Scientist: The target is the SPX domain of human solute carrier family 53 member 1.

Its sequence: KFAEHLSAHITPEWRKQYIQYEAFKDMLYSAQDQAPSVEVTDEDTVKRYFAKFEEKFFQTCEKELAKINTFYSEKLAEAQRRFATLQNELQSSLDAQKESTGVTTLRQRRKPVFHLSHEERVQHRNIKDLKLAFSEFYLSLILLQNYQNLNFTGFRKILKKHDKILETSRGADWRVAHVEVAPFYTCKKINQLISETEAVVTNELEDGDRQKAMKRLRVPPLG

The starting minibinder: SLEEELYKEFNIIGRIYLDSDDDEEMSEEEMKELINSLFNFSLLQAEDAESEPKIKQIMFQVIRAAAAQ

Colleague: All structures and outcomes here are computed predictions, plausible but unconfirmed by measurement.

Scientist: Suppose someone changes E to Q at binder position 30. Would that be an upgrade for binding?

Colleague: No, the prediction is more of a wash. In helix 2, E30 forms a salt bridge with target R156, whereas neutral glutamine only grazes target R156 and K157. That bridge seems dispensable. The starting design remains our template.

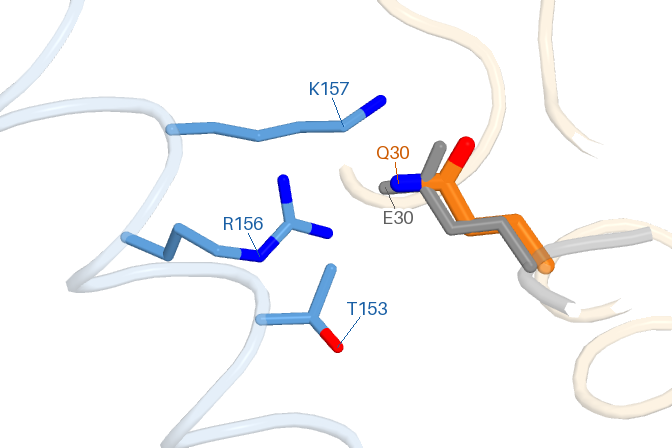
E to Q at position 30 near target T153, R156 and K157, with the old side chain gray, the new one orange and target residues blue. The close-ups each come from a single predicted structure, whose polar contacts are dashed; the discussion ignores those that don't recur across predictions.

Scientist: Give me a call on L to F at position 34 with F to M at position 41: keep, cut, or indifferent?

Colleague: Cut; predicted binding worsens. Both sit in helix 2, where L34 has no consistent target contact and F41 rests against target I10 and L143. Losing that aromatic ring may hurt, but the variant cannot be placed reliably, and neither replacement is tested alone.

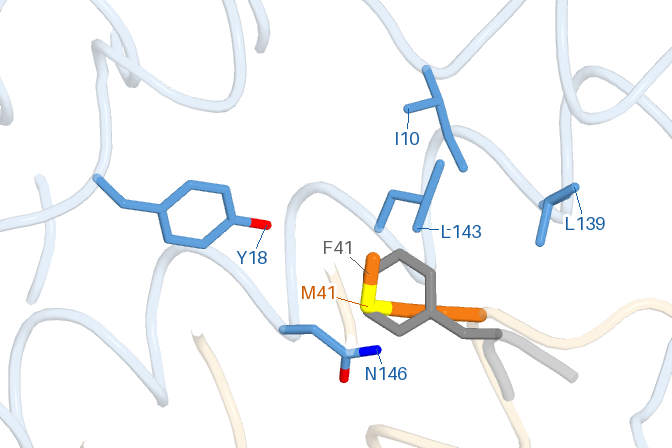
F to M at position 41, with target I10, Y18, L139, L143 and N146.

Scientist: Would E to Y at position 5 with I to M at position 16 be a step backward?

Colleague: Yes, modelled binding worsens sharply. In helix 1, E5 pairs with target R15, while I16 nestles against target Y21, L150 and T153. The variant gives up both a charge and a branched side chain, and without a trustworthy pose I cannot separate their effects.

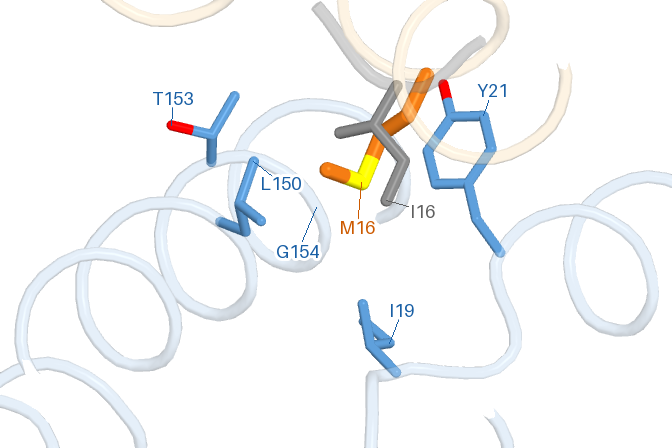
I to M at position 16, with target I19, Y21, L150, T153 and G154.

Scientist: Does E to Q at position 33 with L to A at position 44 reduce affinity?

Colleague: No, it raises predicted affinity, and this variant becomes the template. In helix 2, E33 hardly reaches target T153, but Q33 settles against target N149. L44 contacts target L139, while the smaller A44 meets target L6. The helix may fit better with less charge or less bulk, though either replacement could be responsible.

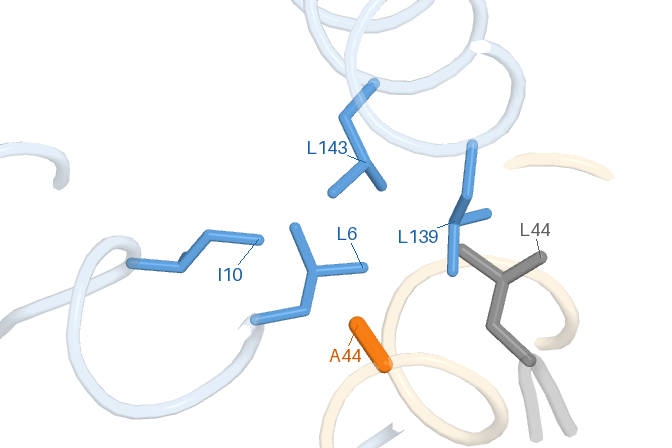
L to A at position 44 near target L6, I10, L139 and L143, with the old binder overlaid on the new pose.

Scientist: Suppose the next replacement is E to L at position 52. Is that an upgrade?

Colleague: Yes, a predicted upgrade, and it joins the template. Neither side chain holds a steady target contact from this helix 3 position. Binder D21 gains packing against target K164 elsewhere, but the local contacts don't explain the improvement.

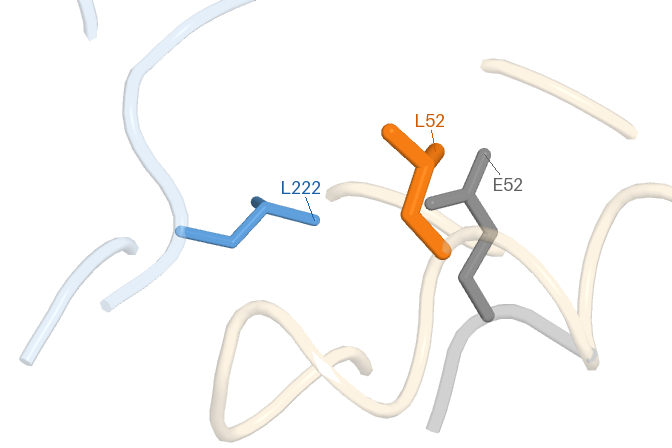
E to L at position 52, with target L222.

Scientist: What's your call on N to D at position 40: keep, cut, or indifferent?

Colleague: Indifferent; computed binding is flat. These similarly shaped side chains both lie against target L139 and I142 from helix 2. Aspartate adds a hydrogen bond to target N146 without evident benefit, so the template retains N40.

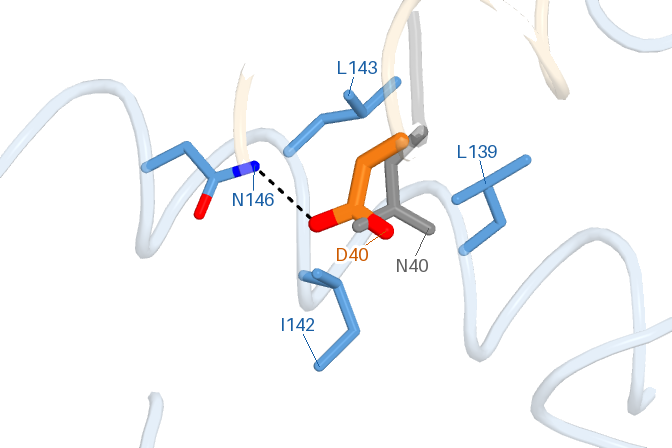
N to D at position 40, with target L139, I142, L143 and N146.

Scientist: Would K to E at position 8 with K to Q at position 32 set this binder back?

Colleague: No, the prediction is more like standing still, so the template stays. K8 in helix 1 touches target R15, putting two positive charges close together. Glutamate keeps the contact and removes that repulsion, yet the pair gains nothing. Position 32 in helix 2 has no lasting target contact either way.

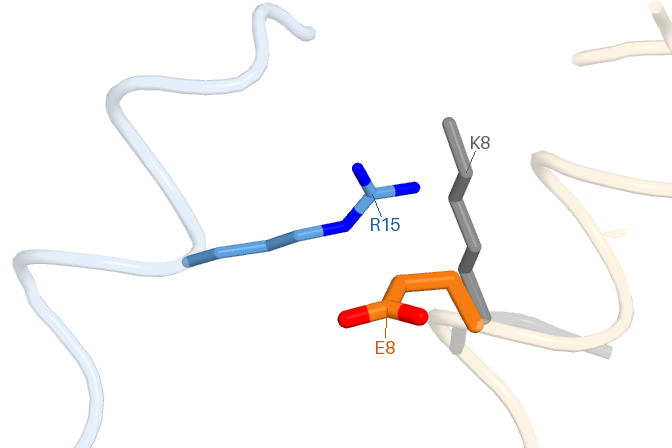
K to E at position 8, with target R15.

Scientist: Does K to E at position 8 with S to A at position 37 reduce affinity?

Colleague: Yes, it probably reduces predicted affinity, and neither is kept. E8 now forms a salt bridge with target R15, and A37 in helix 2 touches target N146 just as serine does. Elsewhere, binder I13 loses target L150, and binder D21 trades target K161 for K25 and Y29. Those shifts may outweigh the new bridge.

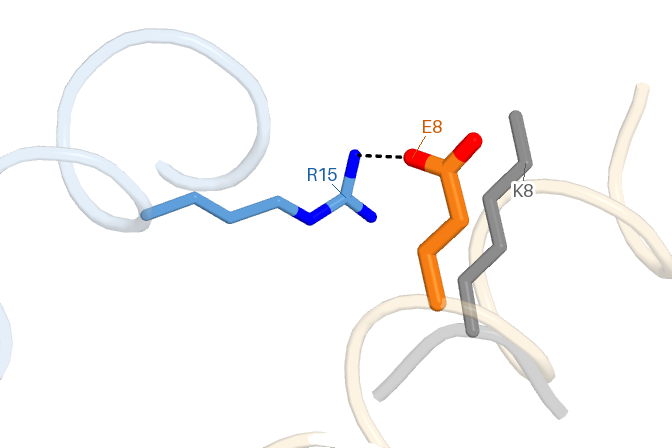
K to E at position 8, beside target R15.

Scientist: Suppose someone makes only K to E at position 8. An upgrade?

Colleague: No, probably a downgrade in modelled binding, so K8 stays. E8 touches target R15 without a salt bridge. As in the previous variant, binder D19 loses its backbone hydrogen bond to target K157, and binder D21 its bridge to target K161. The cost may therefore lie in the binder's loop.

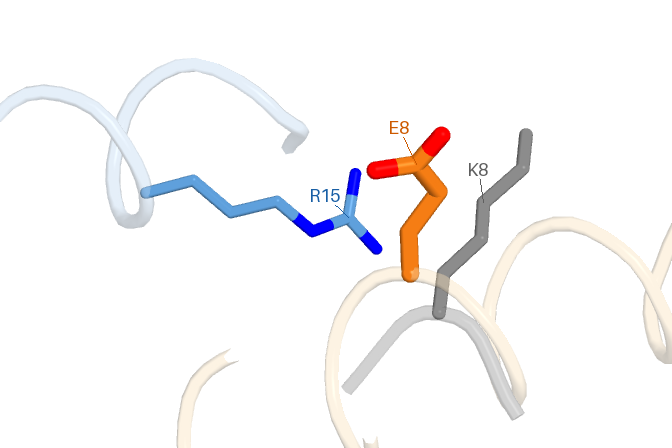
Target R15 alongside K to E at position 8.

Scientist: Give me a call on D to E at position 21: keep, cut, or indifferent?

Colleague: Keep; predicted binding improves, making this the template. In the binder's loop, D21 bridges to target K161 and leans on K164. Glutamate preserves both contacts and also lies against target K160. Its extra methylene plausibly gives the same charge a better reach among these lysines.

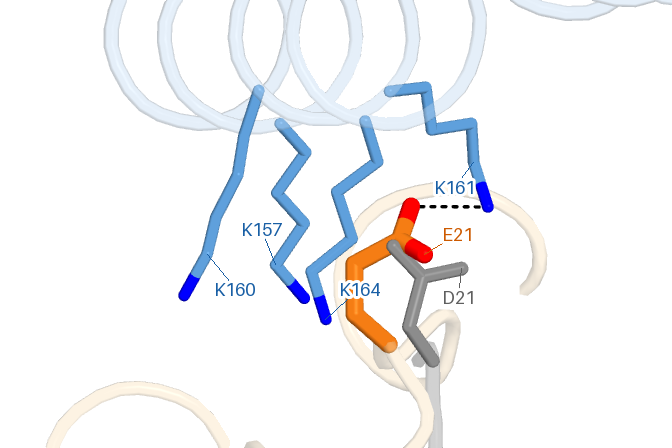
D to E at position 21, with target K157, K160, K161 and K164.

Scientist: Would E to W at position 21 with E to H at position 30 be a step backward?

Colleague: Yes, binding is expected to worsen greatly. Binder E21 pairs with target K161, and binder E30 with target R156 and K157. Neither new side chain is acidic, and no dependable pose emerges. Since glutamine is tolerated at 30 in the starting design, I suspect lost charge at 21 or added bulk, but cannot single out either.

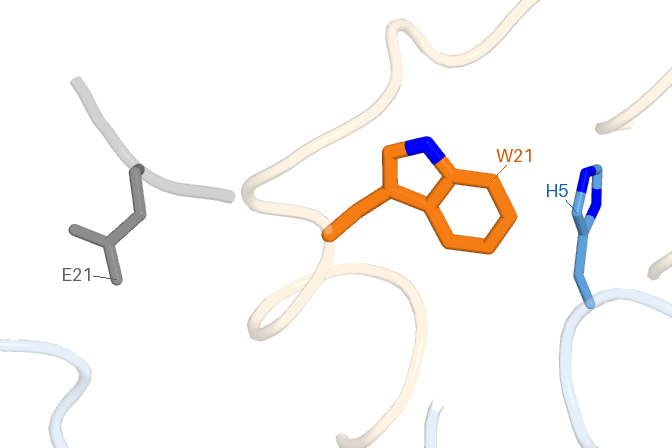
E to W at position 21 near target H5, with the old binder overlaid on the new pose.

Scientist: On the template carrying E21, does K to E at position 8 reduce affinity?

Colleague: Yes, it reduces computed affinity, so it is dropped. Here K8 only brushes target R15, while E8 packs against it and forms a salt bridge. However, binder I13 loses target Y18, and binder Y17 loses its hydrogen bond to the backbone of target L150. An attractive local pairing may come at the expense of the rest of helix 1.

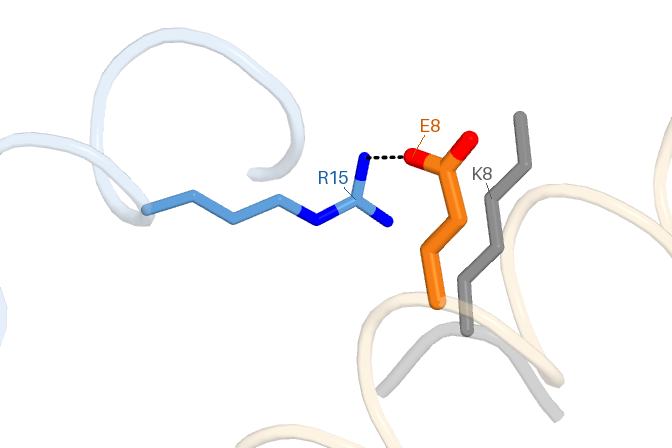
K to E at position 8, next to target R15.

Scientist: Suppose someone changes E to W at position 30. Would that be an upgrade?

Colleague: No, a large predicted downgrade, so E30 stays. Its bridges to target R156 and K157 disappear, and the binder adopts a different pose with tryptophan against target N149. Given the harmless glutamine earlier, the bulky ring seems a likelier cause than charge loss alone.

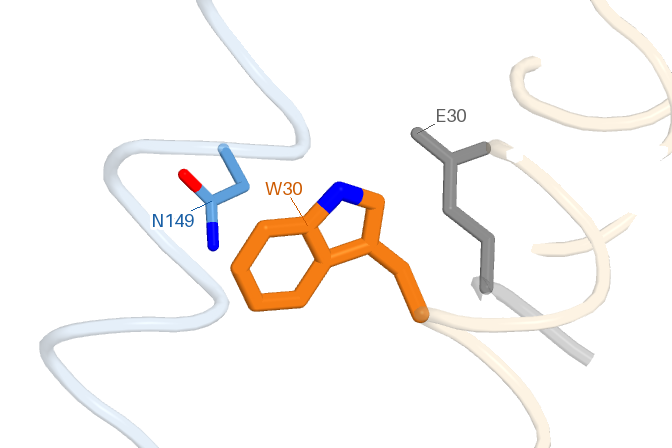
E to W at position 30 near target N149, with the old binder overlaid on the new pose.

Scientist: Keep, cut, or indifferent on L to M at position 43?

Colleague: Cut; modelled binding falls steeply. From helix 2, L43 presses against target L139 and L222, while methionine scarcely reaches L139. Binder I13 also loses target Y18 and L150. Both side chains are hydrophobic, so leucine's branched shape appears to matter.

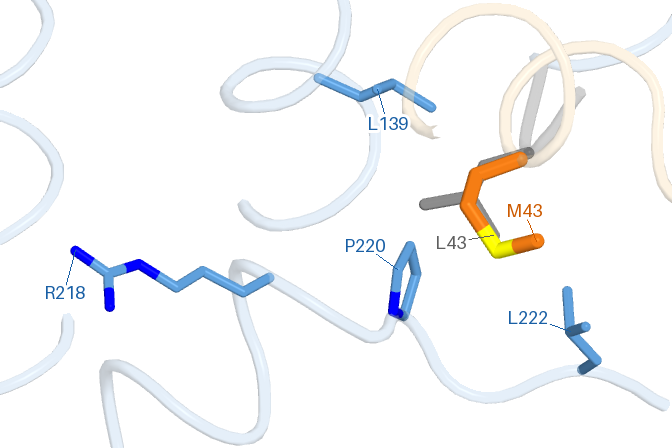
L to M at position 43, with target L139, R218, P220 and L222.

Scientist: Would D to H at position 19 be a step backward?

Colleague: Yes, predicted binding is far worse, and the template stands. From the binder's loop, D19 bridges to target K25 and K161, hydrogen-bonds to target Y21, and makes a backbone hydrogen bond to target K157. The variant's placement is uncertain, but a larger, mostly neutral histidine presumably cannot sustain that network.

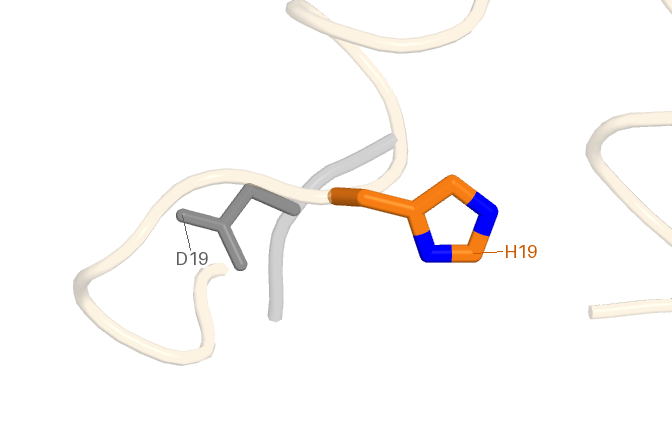
D to H at position 19, with the old binder overlaid on the new pose and no target residue near enough to draw.

Scientist: Which design comes out best overall?

Colleague: The one carrying D to E at position 21, E to Q at 33, L to A at 44 and E to L at 52. It has a confidently modelled interface and is predicted to bind far better than the start.

Its sequence: SLEEELYKEFNIIGRIYLDSEDDEEMSEEEMKQLINSLFNFSLAQAEDAESLPKIKQIMFQVIRAAAAQ

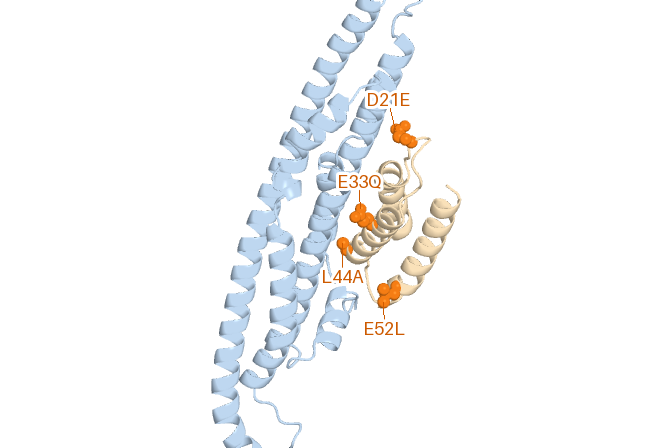
The final complex, with the target pale blue, the binder pale orange and side chains that differ from the start as orange spheres.

Scientist: So what does this target want from a binder?

Colleague: The predictions favor an acidic loop between two closely fitting helices. In the loop, binder D19, E21 and E24 serve target lysines K25, K160 and K161, with aspartate preferred to histidine at 19 and glutamate to aspartate at 21.

In helix 1, hydrophobic I12, I13, I16 and Y17 cover target Y18, Y21, L150 and T153, while binder E5 and E9 pair with target R15. In helix 2, the predictions favor leucine at 43 against target L139 and L222, and Q33 with A44 as a pair. Position 30 accepts glutamate or glutamine, and 40 asparagine or aspartate. Leucine is favored at 52, which touches target V219 in the final complex.

They argue against tryptophan at 30, methionine at 43 and aromatic rings in place of loop acids 19 and 21, though the latter is tested only in a pair. Glutamate at 8 is also best avoided: despite complementing target R15, it never improves predicted binding.